A glutamate on a helix of the target, a DUF3572 family protein from Alphaproteobacteria, gave this site its character: it was a charged residue at the edge of a largely hydrophobic face. The binder was a nanobody, numbered here sequentially along its chain. Nothing was measured, and all the structures and effects described came from prediction.

Target: MPLRSKPDSPNPQVLALAALGWVLESQDRADRYLELTGMDPDTLRAGLGDPAVLVSAIEFLTNHEPDLIRAAEALAVTPEELVAAKDALTP

Starting nanobody: QVQLVESGGGLVQAEGSLRLSCLVSGDTDDVLILGWYRQAPGKQREFVARIILDEFLEYADSVRGRFTISKDNSKKTLYLQMGSLQPEDTAVYYCRLRSSGDYWGQGTQVTVSS

A model of the two together, with the target as the first chain:
């Protein structure tokens, strides 16, 4: 029997940016995320290269499991892969 | 107070190309998402390509490498260049702008024949 190939995990930075995009798609999630982090859209834009900003987007999801699960489904990854991306971006 | 008008859809053979346009009018302060979504018959609307915070481009896996999103600020137009089209790309394509409000265009039909 041939071995099944497993899909490679996305680059952690790319996955975190995709997760941020998912957070921003909903007005309710976006408003709450910006309020909790204290950022406005310009500050968030300037910080897209900052691992701390990227981690904050995944932390927003891990603080509400239904959103973590929905985001993972939308991004075609597992919730564990999102958590791993957060860990990889944390110094 | 934002209007989005799509154009450029149509019937095309498989492996063909189309370019969709979305004319954006009105005030566009603090844009979070500007992008393209599509809905095939009997399916939920799905993300295709978007520009996040005017900086980061994201593509759905199903279109990566085949579709290119871009914008021309002087023309206030968002584009979706679609290449290597397949029958599975058949859908109504919608332009979307997310800011303090959530605005959608009327949609433009893309039909890819085999």
């Amino acid at each position: 029997m041939p071995l099944r190939s497993k899909p490679d995990s996305p680059n952690p930075q790319v996955l975190a940016l995709a997760a941020l995009g998912w957070v921003l798609e909903s007005q309710d999630r976006a408003d709450r995320y910006l309020e909790l982090t204290g950022m406005d859209p310009d500050t968030l834009r300037a910080g897209l290269g900052d691992p701390a900003v990227l981690v904050s987007a995944i932390e927003f999801l891990t603080n509400h499991e239904p959103d973590l699960i929905r985001a993972a489904e939308a991004l075609a990854v597992t919730p564990e892969e999102l958590v791993a991306a957060k860990d990889a971006l944390t110094p | 107070q934002v209007q989005l008008v799509e154009s450029g859809g149509g019937l095309v053979q498989a492996e063909g190309s189309l370019r969709l346009s979305c004319l954006v009018s009105g005030d566009t302060d603090d844009v979070l998402i500007l992008g393209w979504y599509r809905q095939a018959p009997g399916k939920q609307r799905e993300f295709v390509a978007r520009i996040i915070l005017d900086e980061f481009l994201e593509y759905a896996d199903s279109v990566r490498g085949r579709f290119t999103i871009s914008k021309d600020n002087s023309k206030k137009t968002l584009y979706l260049q679609m290449g290597s089209l397949q029958p599975e790309d058949t859908a109504v394509y919608y332009c979307r702008l997310r800011s303090s409000g959530d605005y959608w265009g009327q949609g433009t039909q893309v039909t890819v024949s085999s």

In the starting model, the target's E25 was surrounded by the binder's Y37, R50 and R96. CDR2 lay across the hydrophobic face, while CDR1 reached the target's L24 and P41. Each round tested one edit against the reference, the best design up to that point.

The first round tried L53F, and the prediction was that the binder might well bind far less avidly. This CDR2 leucine had nestled among the target's L24, L44, R45 and L48, with a backbone hydrogen bond to R45. Phenylalanine gave no reliable pose, perhaps because a rigid ring could not fit there. The reference stayed.

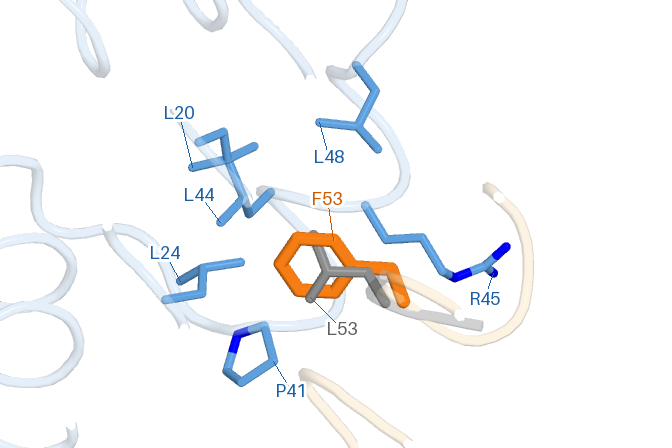
L53F is shown with the old side chain in gray, the new one in orange, and target residues including L24, L44, R45 and L48 in blue. In every panel, a dashed line is a polar contact in that particular model; some don't hold up in repeat predictions, and the text doesn't count them.

Binding was next evaluated for E58D, which was predicted to help. The shorter acid still packed against the target's A18, and the binder's F56 gained a contact with the target's V14. Removing a methylene may have let CDR2 settle more closely on the helix. This design became the reference.

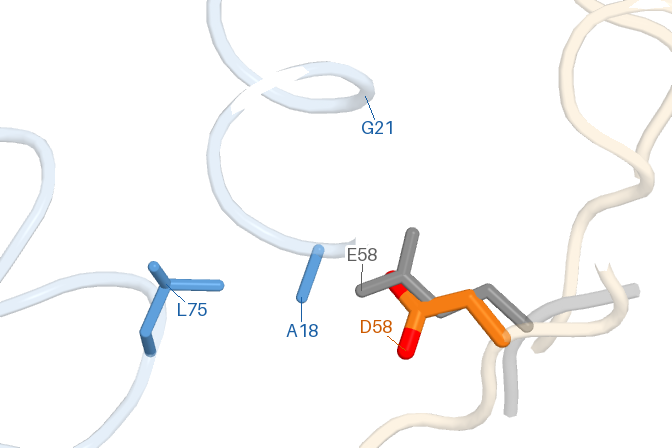
E58D is shown beside the target's A18 and G21.

Introducing D30G left predicted binding about intact. The CDR1 aspartate had rested on the target's P41, close to the like charge of its D42. Glycine removed that charge but only grazed P41, and the binder's V31 and L53 lost their backbone hydrogen bonds to the target's R45. Gains and losses may have cancelled, and the edit was not kept.

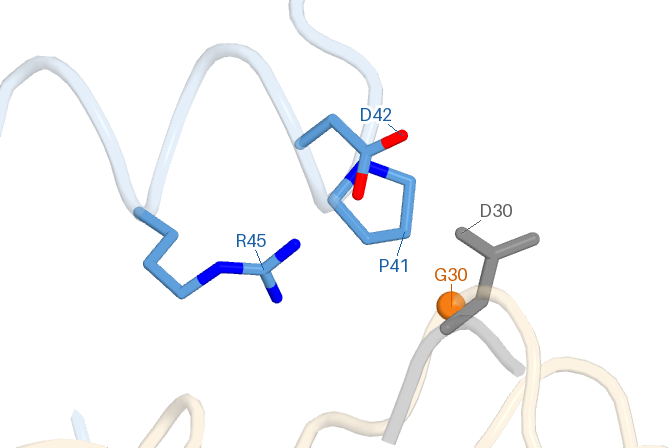
D30G is shown with the target's P41, D42 and R45.

I33W fell far behind the reference in predicted binding. The CDR1 isoleucine had packed against the target's L24 and E25, and with tryptophan the complex could not be modelled with confidence. There was probably no room for an indole so near the middle of the interface.

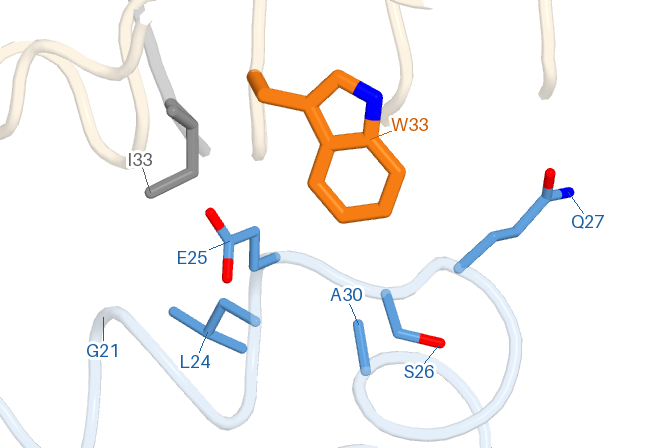
I33W is shown with the target's L24, E25 and Q27.

Edited by D58R, the binder was expected to bind much less strongly. Aspartate had sat against the target's A18, whereas arginine yielded no dependable pose. Since the shorter acid had already beaten the longer one, space may have been limited, although the reversed charge could also have mattered.

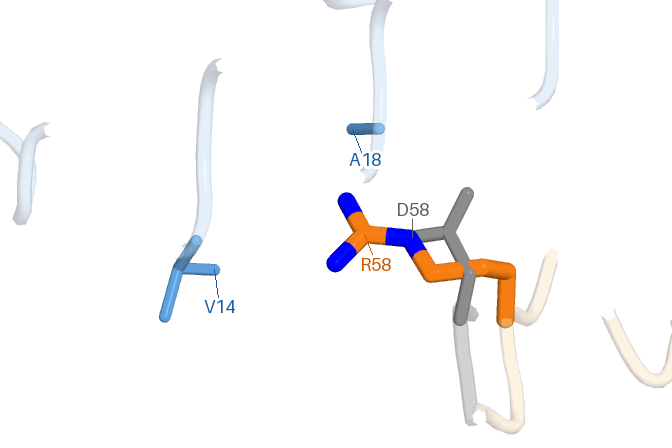
D58R is shown near the target's V14 and A18.

With L32G, the prediction was of far less avid binding. In the reference, this CDR1 leucine touched the target's L24 and P41, and without it no trustworthy pose emerged. Glycine presumably both removed hydrophobic packing and loosened the loop.

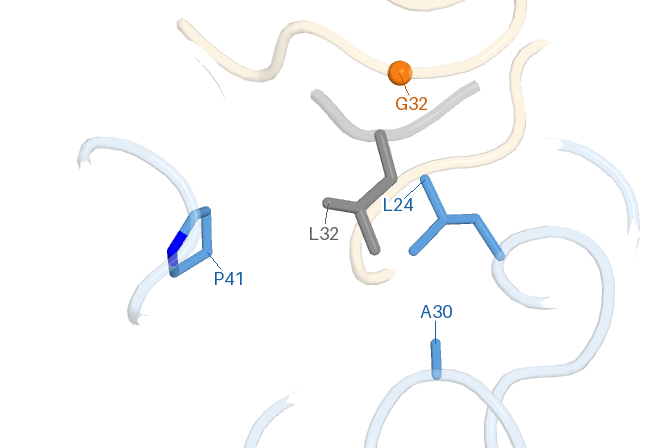
L32G is shown among the target's L24, A30 and P41.

Evaluation of R96Y predicted serious harm to binding. The CDR3 arginine had made both a salt bridge and a backbone hydrogen bond to the target's E25, and tyrosine kept only the latter. The binder's R98 lost its bond to the E25 backbone and paired with the target's D31, while CDR2 contacts also shifted. Those new interactions apparently could not replace a positive charge at E25.

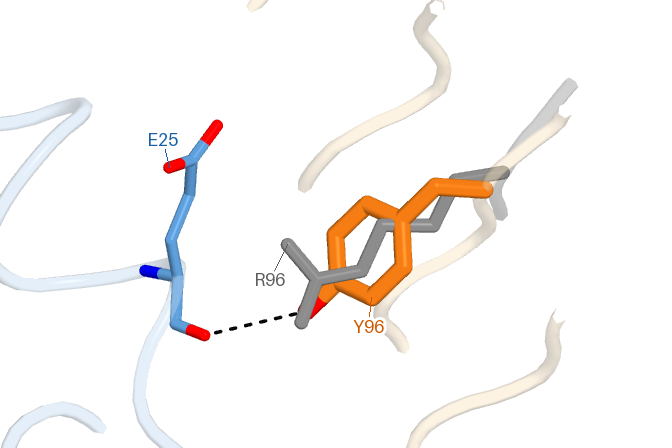
R96Y is shown facing the target's E25.

Introducing S100G left computed binding essentially unchanged. In the reference, this CDR3 serine only brushed the target's Q27, and glycine did the same. The side chain seemed to contribute little, and serine was retained.

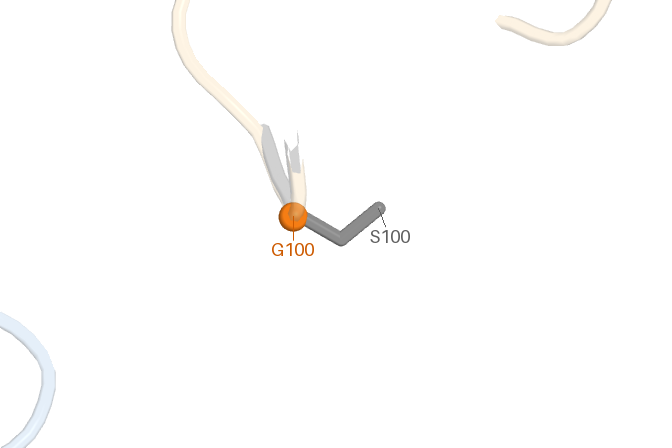
S100G is shown with no target residue near enough to be drawn.

L53I underperformed the reference by a wide predicted margin. Isoleucine kept leucine's contacts with the target's L44, R45 and L48, including the backbone hydrogen bond, but exchanged L24 for P41. The binder's F56 also left the target's V14. The two side chains are isomers, so the position of the branch probably decided the fit.

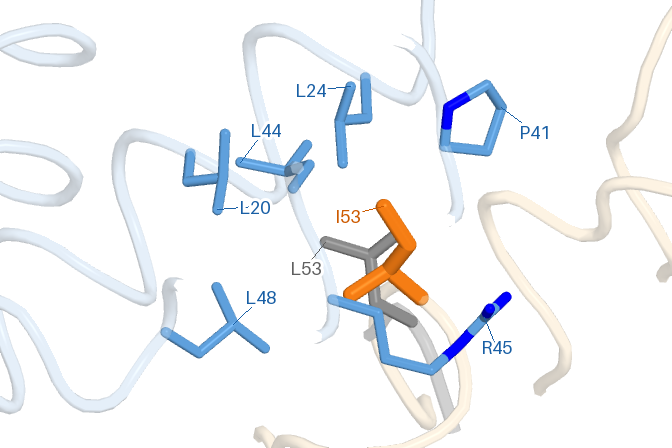
L53I is shown among the target's L24, P41, L44, R45 and L48.

Edited by D54T, the binder was expected to bind about as strongly. Both residues at this CDR2 position barely reached the target's R45. The backbone bonds from the binder's V31 and L53 to R45 disappeared, as did the packing of its E55 on the target's L48, at little apparent cost. The reference stood.

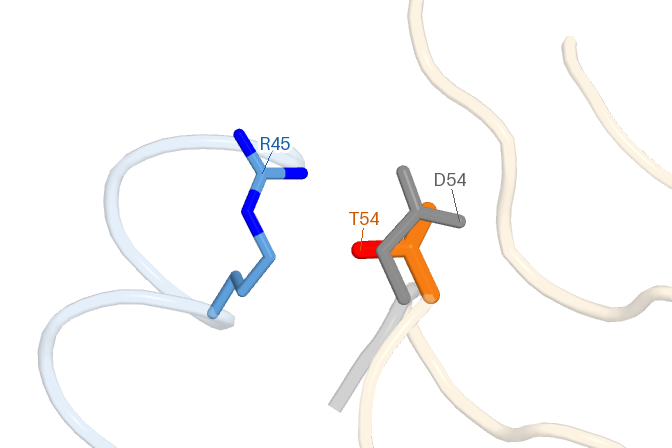
D54T is shown next to the target's R45.

With S100V, the model suggested less avid binding. Valine made a backbone hydrogen bond to the target's Q27, which serine had scarcely touched, but the binder's F56 lost the target's V14. An added hydrogen bond was thus no guarantee of a better design.

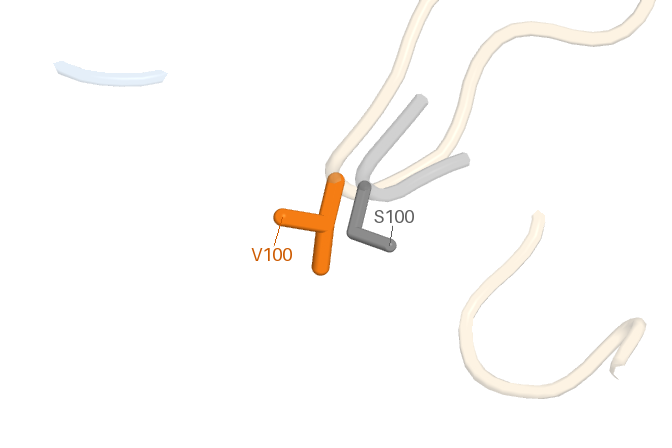
S100V is shown with no target residue within drawing range.

S100T was then evaluated, and was predicted to hurt binding. Threonine, like serine, hardly met the target's Q27, so the contacts offered no explanation. Valine and threonine both branch at the beta carbon, which may have suited this loop less well than serine or glycine.

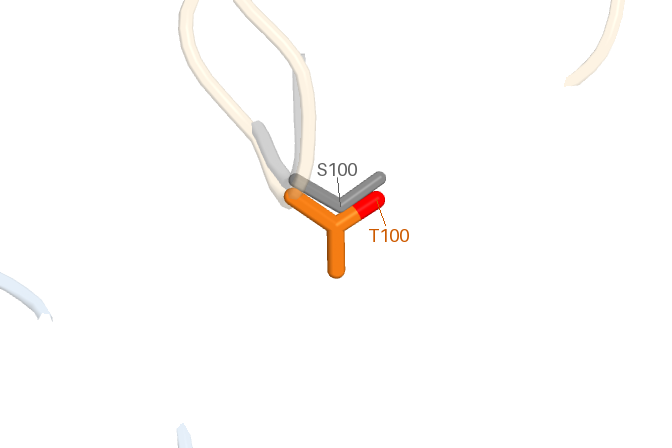
S100T is shown without target residues, none being close enough.

Introducing L53G sharply lowered predicted binding. Nothing remained to fill the space among the target's L24, L44, R45 and L48, and no convincing pose was found. Taken with phenylalanine and isoleucine, this suggested a pocket that needed both leucine's volume and its shape.

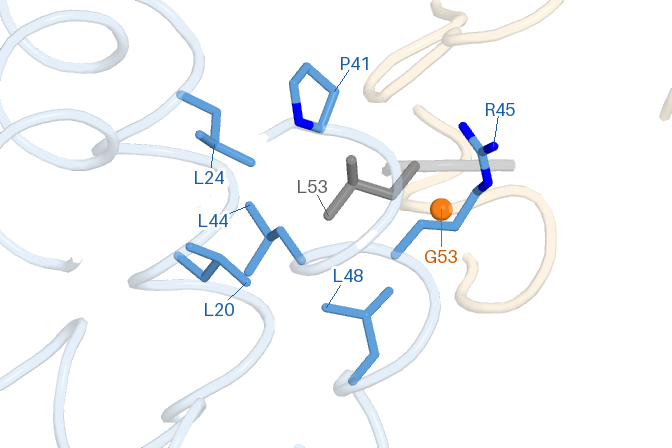
L53G is shown with the target's L24, L44, R45 and L48.

D30S roughly matched the reference in predicted binding and was not adopted. Serine kept the packing on the target's P41 and removed the charge near its D42, but the binder's V31 and L53 again lost their backbone bonds to the target's R45. As with glycine, relieving the apparent repulsion brought no net gain.

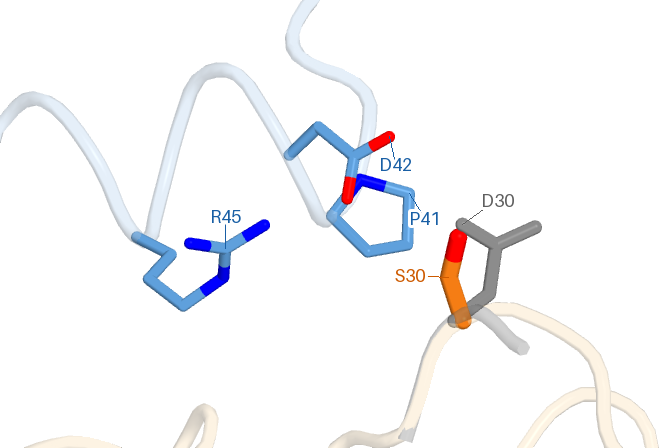
D30S is shown beside the target's P41, D42 and R45.

Edited by R50N, the binder was expected to bind less strongly. The CDR2 arginine had packed on the target's G21 and E25 and formed a salt bridge with E25, while asparagine offered only a hydrogen bond to E25. The binder's R96 also lost its salt bridge, and Y37 its packing there, suggesting that these residues worked as a network.

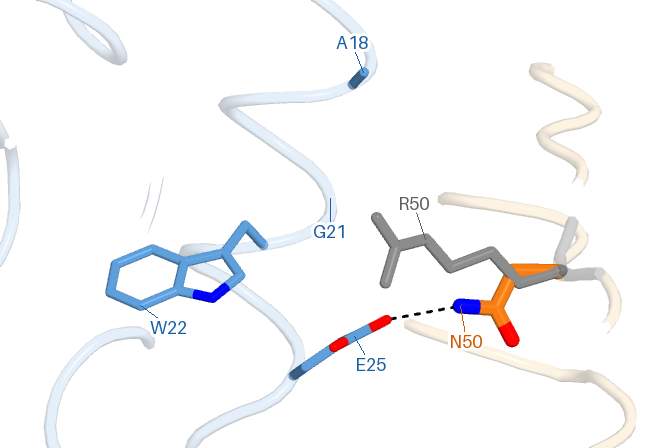
R50N is shown with the target's G21, W22 and E25.

With F56W, the binder might well bind less avidly, according to the prediction. Phenylalanine had covered the target's V14 and L17. Tryptophan kept L17 but traded V14 for L48, and the binder's V31 lost its backbone bond to the target's R45. The larger ring seemed to sit less well along the helix.

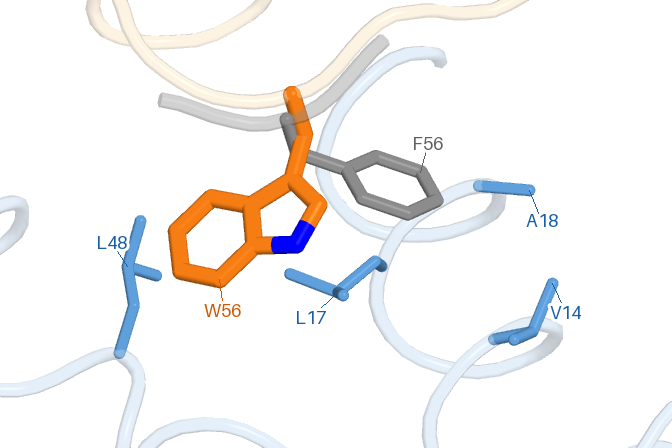
F56W is shown with the target's V14, L17, A18 and L48.

Binding was evaluated for I52V, which helped in the prediction. Both CDR2 side chains packed on the target's G21, so the contacts alone did not account for the gain. Glycine leaves the helix backbone exposed, and the smaller valine may have allowed a closer approach. This became the reference, with E58D carried forward.

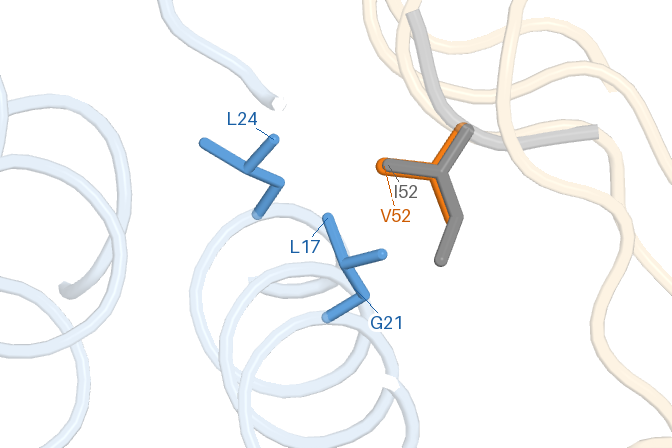
I52V is shown over the target's L17, G21 and L24.

Introducing V52Y greatly lowered predicted binding. Tyrosine kept valine's contact with the target's G21 and added packing and a backbone hydrogen bond to its L17, while the binder's R98 paired with the target's D31. However, the binder's F56 lost the target's V14 and A18, and its E55 lost the target's L48. The bulky ring probably pushed the rest of CDR2 out of place.

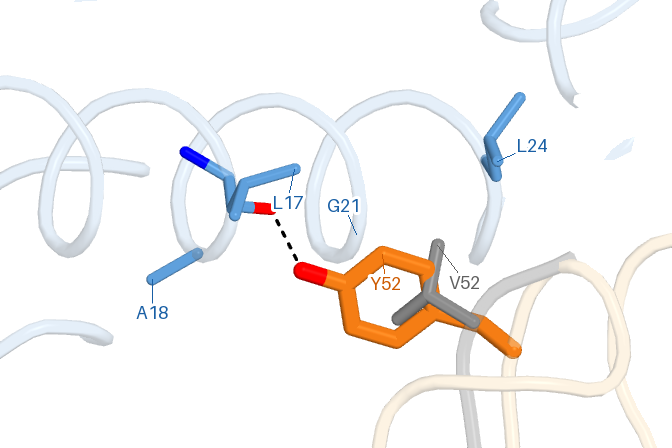
V52Y is shown against the target's L17, A18, G21 and L24.

The best design overall carried E58D and I52V. It had a confidently modelled interface and was predicted to bind far better than the starting nanobody.

Final nanobody: QVQLVESGGGLVQAEGSLRLSCLVSGDTDDVLILGWYRQAPGKQREFVARIVLDEFLDYADSVRGRFTISKDNSKKTLYLQMGSLQPEDTAVYYCRLRSSGDYWGQGTQVTVSS

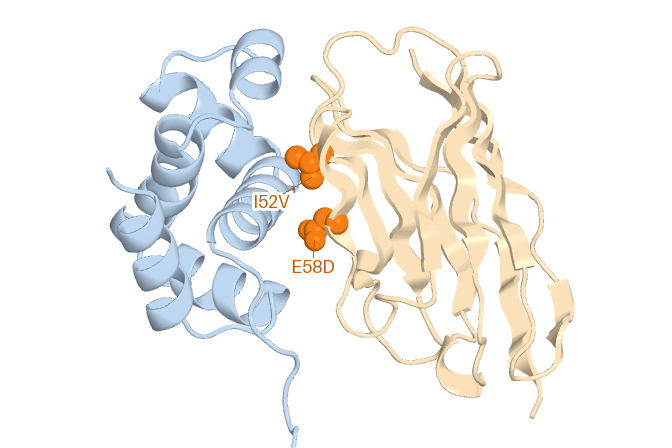
The final complex is shown with the target in pale blue, the binder in pale orange and the side chains that differ from the start as orange spheres.

For this target, the predictions favored positive charge around E25 and closely fitted hydrophobic packing beside it. The binder's R50 and R96 supplied the charge, accompanied by Y37 and R98, which were never edited. Position 53 needed leucine for the pocket formed by the target's L24, L44, R45 and L48, and CDR1 did best with its aliphatic L32 and I33 near the target's L24 and P41. Along the helix, the preferred binder residues were a small valine at 52 over the target's G21, phenylalanine at 56 across its V14, L17 and A18, and a short acid at 58.

The binder's positions 30 and 54 tolerated the small replacements tried, and 100 accepted serine or glycine. The changes to avoid, on these predictions, were larger aromatics at 33, 52, 53 or 56, glycine at 32 or 53, beta-branching at 53 or 100, arginine at 58, and the loss of either arginine paired with the target's E25.